# Reshaping a nanobody against a chemosensory protein

Let's begin with an arginine. It projects from a helix of our target, a chemosensory protein from Ditrysia, and offers a binder both a charged tip and a long stem to lean against. Our binder is a nanobody. Every structure here is computed, and every effect on binding is a judgment drawn from a prediction model's view of the interface, with nothing measured.

Here is the target: MRSWLICLCVLTVVVTCHSQAPNRYENFNADAIIQNDRILLAYYKCVMDKGPCTRDGKNFKRVLPETLATACGRCNPKQKTIVRKLLLGIRSKSEPRFLELLDKYNPDRSNRDALYAFLVTGN

And here is the starting nanobody: EVQLVESGGGLVQPGRSLTLSCAASGFTNDGTTLGWYRQAPGKQRELVAAILDDMTYYADSVKGRFTISRDNAKNSIYLQMNSLRPEDTALYYCAAKDHLTQRRYWGQGTQVTVSS

Predicted structure:
Amino acid sequence: MRSWLICLCVLTVVVTCHSQAPNRYENFNADAIIQNDRILLAYYKCVMDKGPCTRDGKNFKRVLPETLATACGRCNPKQKTIVRKLLLGIRSKSEPRFLELLDKYNPDRSNRDALYAFLVTGN
Amino acid sequence: EVQLVESGGGLVQPGRSLTLSCAASGFTNDGTTLGWYRQAPGKQRELVAAILDDMTYYADSVKGRFTISRDNAKNSIYLQMNSLRPEDTALYYCAAKDHLTQRRYWGQGTQVTVSS
């Protein structure tokens, strides 16, 4: 806890505020989801407002607008892996569903080339 | 288990074309990206082009000149390199990325030299 640090930010800007937030999705099991067609479809329905969401489904849905708009530009490495697995998993089962998801969350088609590069390259 | 074998490299004059081939085998799932990297002397290896199903990627330096393609019947990918420039000179590697295991696999490389 750095309450004095907040007070001292005026004095020593280079002294970084300590923030030790755990990465979201550290415990997210994308492999279990993509290996079960019923579970994967349930996640698709959750993010498309066509079915209920689990806690993990809500977390994934919450990040989709920014994720698609930035091609996961603010994702850490574990988040990139999870997002890529889920999106490619959805696409592998149904390209029309994948395209509907993109149209819902990125209707202006911004960053589509960057998104496809993110999915293909594995970077 | 995973095997990547490149061919088609050689010495060509600037402005000419060359086709690289890579025979790929040993994949256990459909979620594998295949692609081409290159490494020029003294430089870092860079991604040139990649393909996953019908989705493709090209580095800006080769966009419009190079085309990656896939022949599923032969389990092969190709890199058509047109309008070659001296800066395209490099050792070209076929590569695979398995998105389930996060493993990358590399071929042995084939040399492309573009020299006037």
């Amino acid at each position: 806890m750095r309450s004095w640090l907040i007070c001292l930010c005026v004095l020593t800007v280079v002294v970084t505020c300590h923030s030790q937030a755990p990465n979201r999705y550290e415990n997210f099991n994308a492999d279990a989801i993509i290996q079960n067609d019923r579970i994967l479809l349930a996640y698709y329905k959750c993010v498309m407002d066509k079915g209920p969401c689990t806690r993990d489904g809500k977390n994934f849905k919450r990040v989709l607008p920014e994720t698609l708009a930035t091609a996961c530009g603010r994702c850490n490495p574990k988040q990139k892996t999870i997002v890529r697995k889920l999106l490619l998993g959805i696409r592998s089962k149904s390209e029309p569903r994948f395209l509907e998801l993109l149209d819902k969350y990125n209707p202006d088609r911004s960053n589509r080339d960057a998104l496809y590069a993110f999915l293909v390259t594995g970077n | 288990e995973v095997q990547l074998v490149e061919s088609g490299g050689g010495l060509v004059q600037p402005g000419r074309s060359l086709t690289l081939s890579c025979a790929a085998s040993g994949f256990t799932n459909d979620g594998t990206t295949l692609g081409w990297y290159r490494q020029a002397p003294g430089k870092q290896r860079e991604l040139v082009a990649a393909i996953l199903d019908d989705m493709t990627y090209y580095a800006d330096s080769v966009k419009g000149r190079f085309t990656i393609s896939r022949d599923n019947a032969k389990n092969s990918i190709y890199l058509q390199m047109n309008s070659l420039r001296p800066e395209d000179t490099a050792l070209y590697y076929c590569a695979a990325k398995d998105h389930l295991t996060q493993r990358r696999y590399w071929g042995q490389g084939t040399q492309v030299t573009v020299s006037s």

We number each chain sequentially, without an antibody scheme, which makes that arginine Arg91. The binder's Asp53 and Asp54 form salt bridges with it, while nearby binder residues cover the target's Leu88 and Val120. We compare each candidate with the parent sequence, the best design so far, and carry a swap forward only if it ranks better.

## M55W

We replace Met55 in CDR2 with tryptophan, and the candidate ranks worse. Methionine lies against the target's Arg91, Tyr116 and Val120. Tryptophan keeps those partners and adds Phe98 and Leu119, so touching more is not enough. Perhaps the rigid ring fits less comfortably than a flexible chain.

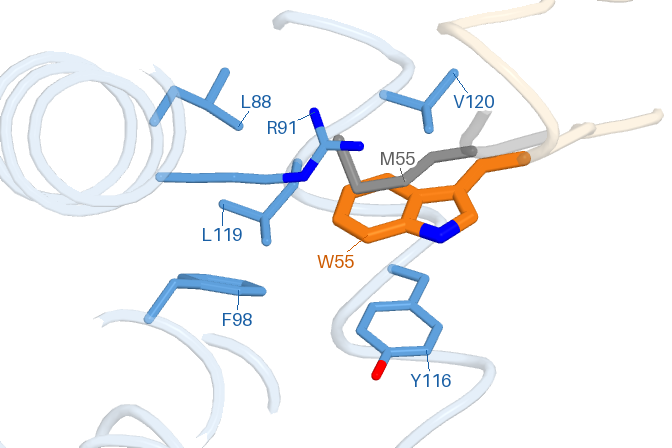
M55W, with the old side chain gray, the new one orange, and target residues including Arg91, Phe98 and Tyr116 blue. In every panel, a dashed line is a polar contact in that particular model; the description keeps to bonds found in a majority of the models.

## H99S

In CDR3, H99S is predicted to weaken binding. Histidine rests on the target's Arg84 and Leu88, whereas serine only grazes Arg84 and Lys85. Hydrogen bonds appear elsewhere, but apparently cannot make up for the missing ring.

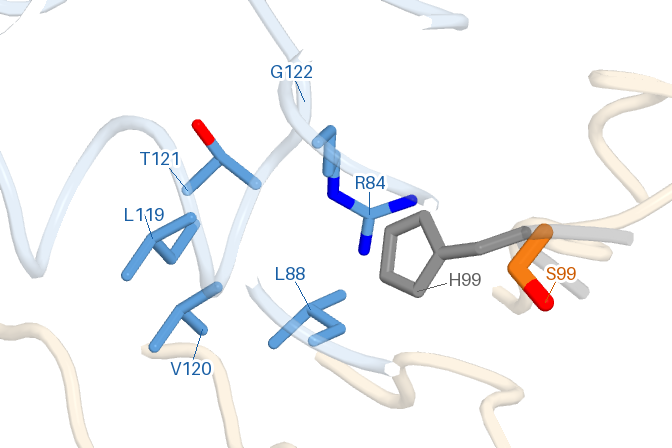
H99S beside the target's Arg84, Leu88 and Val120.

## K97F

Staying in CDR3, K97F is predicted to bind better. Lysine donates a hydrogen bond to the backbone of the target's Gly122, and phenylalanine lies against that residue instead. Glycine leaves its backbone exposed, which plausibly suits a flat ring. Phe97 joins the parent sequence.

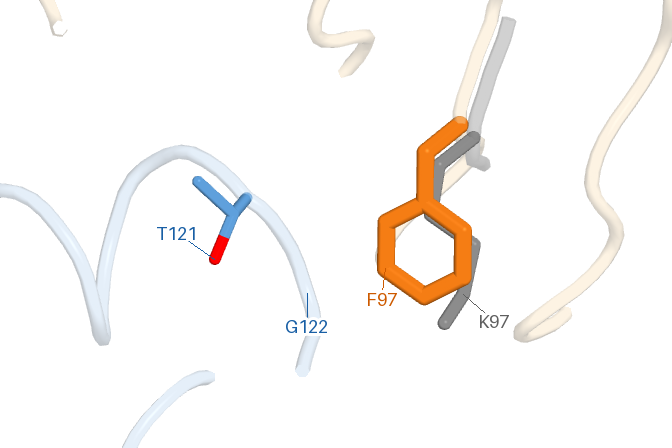
K97F beside the target's Thr121 and Gly122.

## F97M

With F97M, predicted binding is weaker. Methionine gives up the target's Gly122 and merely brushes Val120 and Thr121, while other CDR3 contacts with the target's Lys85 and Thr81 disappear. Being hydrophobic seems insufficient here, and we keep the ring.

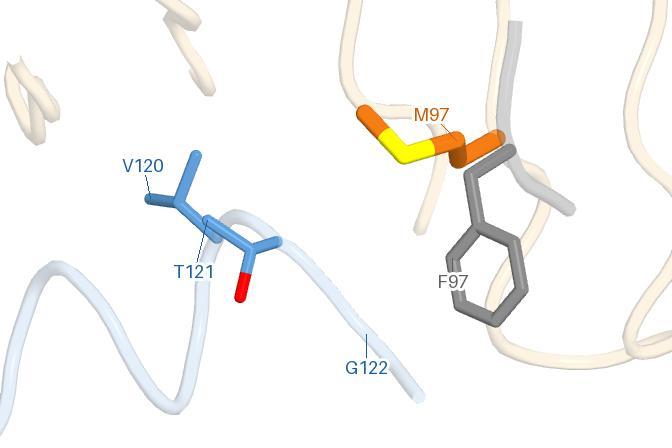
F97M near the target's Val120, Thr121 and Gly122.

## G31F

Over in CDR1, G31F is predicted to strengthen binding. Glycine has no lasting contact, but phenylalanine reaches the target's Ile34, Leu88 and Gly89. Covering this nonpolar patch is the likely benefit, although contacts also shift elsewhere, with the binder's His99 gaining a hydrogen bond to the target's Val120 backbone. We carry Phe31 forward.

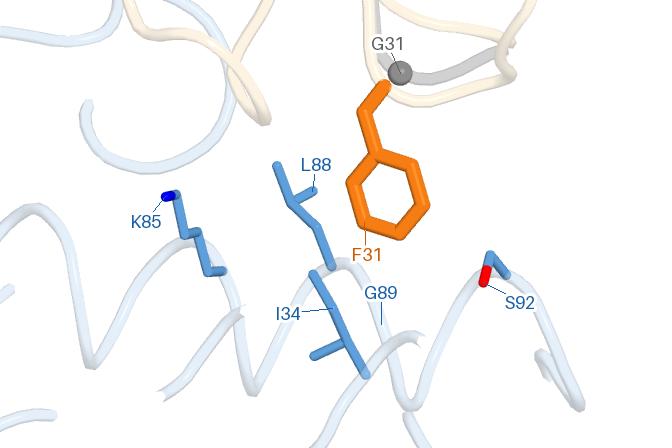
G31F among the target's Ile34, Leu88, Gly89 and Ser92.

## M55F

Now we put phenylalanine in CDR2, with M55F, and the candidate ranks far worse. The ring retains the target's Arg91 and Val120 and reaches Phe98, but abandons Tyr116 and Leu119. Methionine may bend along this surface in a way that a ring cannot.

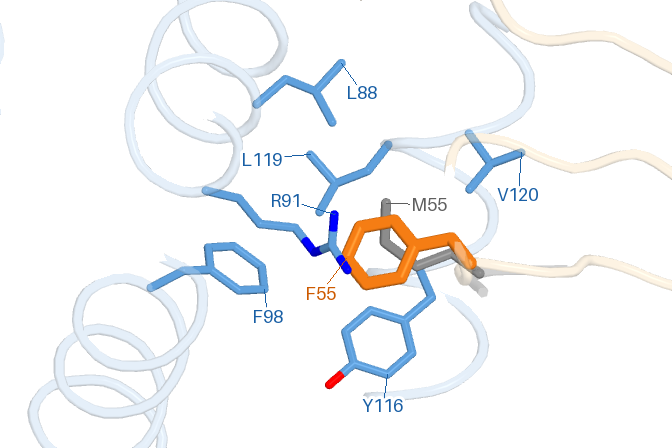
M55F among the target's Arg91, Phe98, Tyr116 and Leu119.

## T56I

Next door, T56I is predicted to be neutral. Threonine scarcely reaches the target's Val120, and isoleucine finds no steady partner, so the extra hydrophobic surface seems to go unused. Thr56 stays.

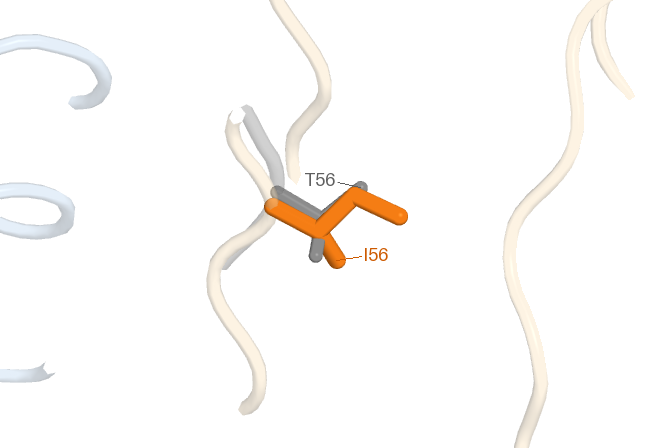
T56I, with no target residue close enough to draw.

## T28N

The CDR1 swap T28N ranks better. Neither threonine nor asparagine holds a contact with the target. Elsewhere, the binder's Asp30 settles against the target's Ser92, while some contacts with the target's Val120 and Ile34 fall away. The loop may shift, but the contacts don't explain the gain. Asn28 enters the parent sequence.

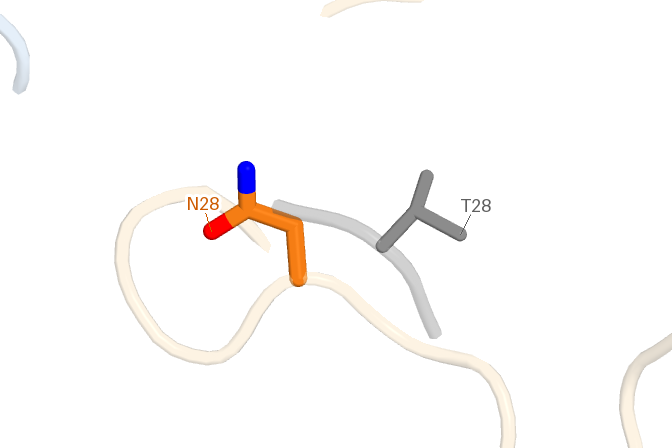
T28N, with the old binder laid onto the new pose and no target residue close enough to draw.

## R104D

Reversing a CDR3 charge with R104D is predicted to be deleterious. In this parent sequence, arginine only skims the target's Gly122, and aspartate makes no stable contact. So little changes directly that the cause is unclear, though a negative charge may be unwelcome here.

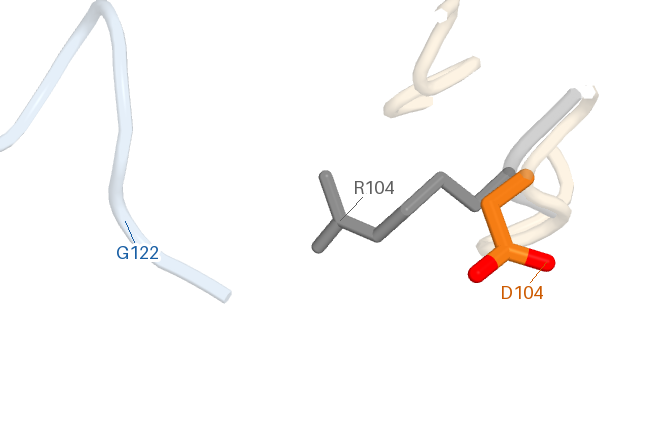
R104D near the target's Gly122.

## D53S

Back in CDR2, D53S leaves predicted binding about the same. Aspartate leans on the target's Arg91 and forms a salt bridge, while serine offers it a hydrogen bond. That may suffice because the binder's Asp54 still supplies a negative partner. We retain Asp53.

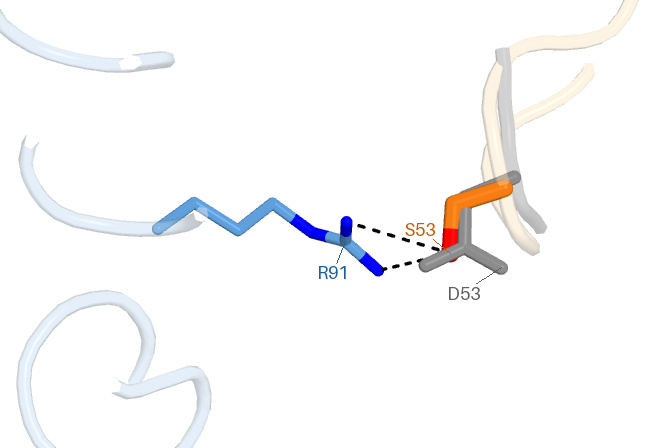
D53S beside the target's Arg91.

## D53Q

At the same position, D53Q ranks level with the parent sequence. Glutamine stays against the target's Arg91 without the salt bridge. Together with serine, it suggests that this particular charge is dispensable.

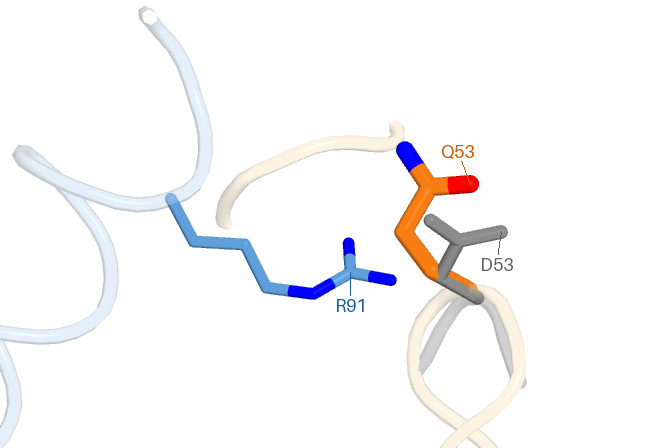
D53Q beside the target's Arg91.

## T56I with Asn28 present

T56I returns on the updated parent sequence, and the ranking hardly moves. Threonine lightly brushes the target's Tyr116, Ala117 and Val120, and isoleucine brushes only Val120. There seems to be little at stake at this edge of the interface.

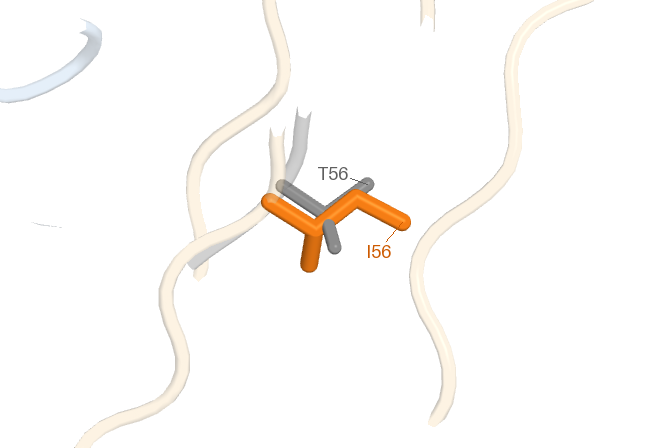
T56I, with no target residue near enough to appear.

## T33V

The CDR1 candidate T33V is predicted to bind worse. Threonine both touches the target's Val120 and hydrogen-bonds to its backbone. Valine has nearly the same shape and keeps the touch, but lacks the hydroxyl. That points to the hydrogen bond, although the binder's Gln102 also loses its bond to the target's Thr81.

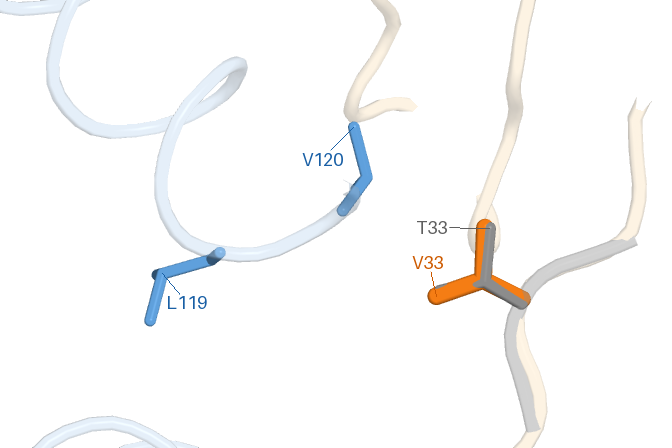
T33V beside the target's Leu119 and Val120.

## H99F

With H99F in CDR3, predicted binding is weaker. Histidine now rests on the target's Leu88, and phenylalanine extends that to Arg84 and Gly122, while the binder's Met55 slips off the target's Leu119. Recalling serine, we might infer that this spot prefers histidine's combination of size and polarity.

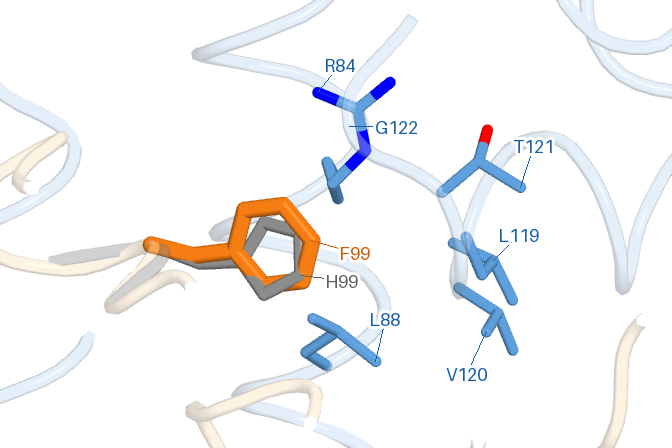
H99F among the target's Arg84, Leu88 and Gly122.

## F31K

F31K, in CDR1, ranks far worse. Phenylalanine covers the target's Leu88, Gly89 and Ser92, but lysine finds no steady hold, and the neighbouring binder residue Asp30 loses Ser92 too. A charged, flexible chain probably prefers water to this uncharged helix face.

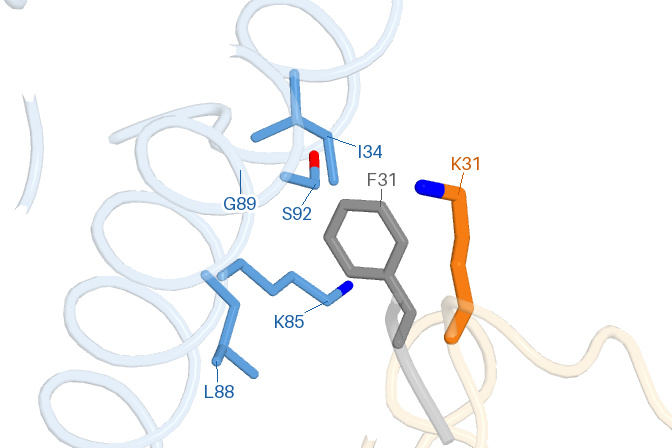
F31K near the target's Leu88, Gly89 and Ser92.

## L52D

In CDR2, L52D is predicted to be strongly deleterious. Leucine nestles against the target's Leu88 and Val120. With aspartate, the nanobody cannot be placed reliably, so we have no new contacts to read. The cost of burying a charge between hydrophobic side chains is a reasonable guess.

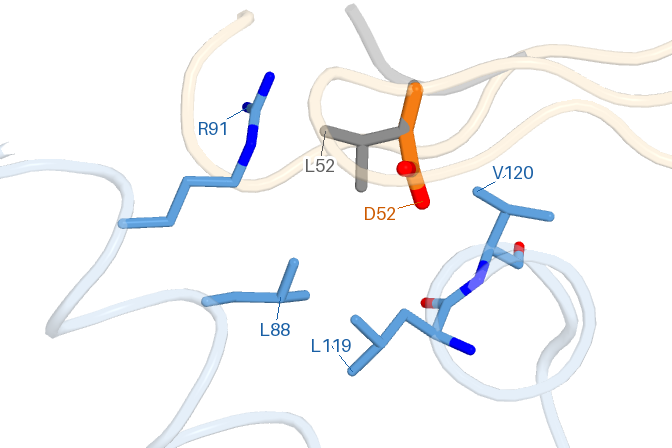
L52D laid onto the earlier design's pose, near the target's Leu88, Arg91 and Val120.

## T56V

T56V makes essentially no difference to the ranking. Valine keeps threonine's glancing approach to the target's Tyr116, Ala117 and Val120. Compare the same swap at binder position 33, where the hydroxyl has a partner on the target. Here it has none to lose.

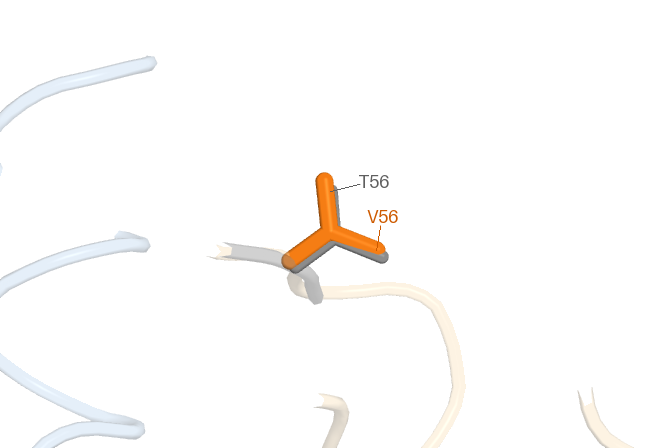
T56V, with no target residue within drawing distance.

## R104H

The CDR3 swap R104H is predicted to be neutral. Arginine's faint touch on the target's Gly122 disappears, and histidine makes no lasting contact. Aspartate loses the same touch, so its poorer ranking may owe more to its charge than to the missing arginine.

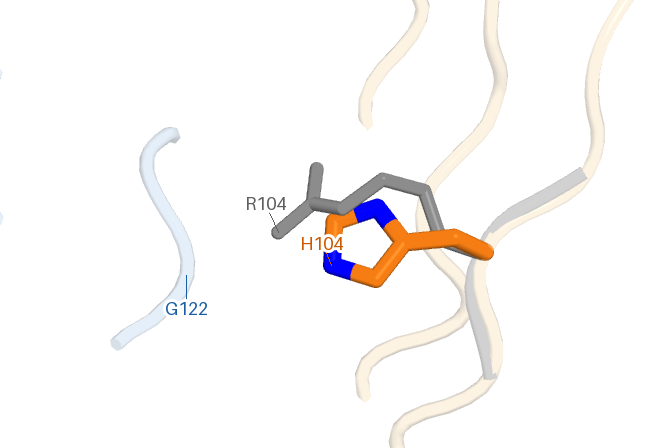
R104H near the target's Gly122.

## M55Q

M55Q is predicted to weaken binding. Methionine spans the target's Arg91, Tyr116 and Leu119, and glutamine keeps only Tyr116. The two are similar in length and both flexible, so this CDR2 position appears to need nonpolar character as well.

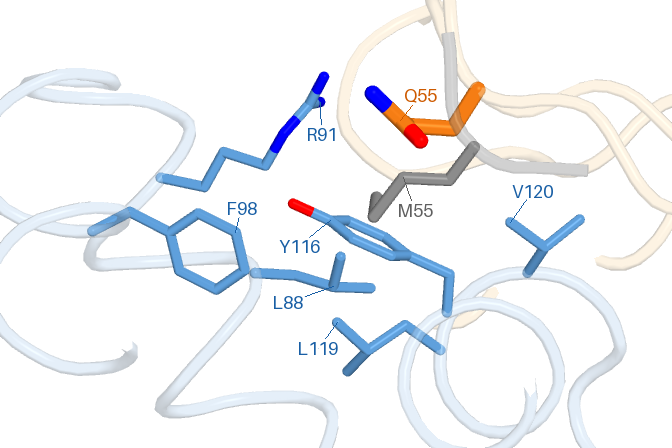
M55Q among the target's Arg91, Tyr116 and Leu119.

## T28N, G31F and K97F together

Our best design carries these three swaps. It ranks far better than the starting nanobody, and its interface is predicted with confidence.

Here is its sequence: EVQLVESGGGLVQPGRSLTLSCAASGFNNDFTTLGWYRQAPGKQRELVAAILDDMTYYADSVKGRFTISRDNAKNSIYLQMNSLRPEDTALYYCAAFDHLTQRRYWGQGTQVTVSS

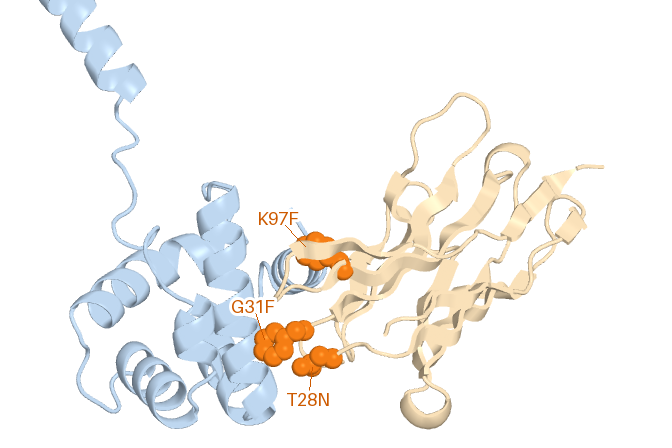
The whole final complex, with the target pale blue, the binder pale orange, and the side chains changed by T28N, G31F and K97F as orange spheres.

So what does this target want from a binder? The predictions favor nonpolar cover of the right shape: Phe31 on the target helix bearing Leu88 and Gly89, Leu52 against the target's Leu88 and Val120, flexible Met55 beside its Arg91 and Tyr116, and Phe97 on its Gly122. They also favor the binder's Thr33, with its hydroxyl on the target backbone, a polar ring at His99 and, for unclear reasons, Asn28.

Binder position 56 tolerates modest changes, and position 53 can meet the target's Arg91 with a neutral polar side chain, at least while Asp54 remains. The predictions steer us away from aromatic rings or glutamine at binder position 55, from aspartate at 104 and, especially, from charges like lysine at 31 or aspartate at 52, where the target presents a largely nonpolar face.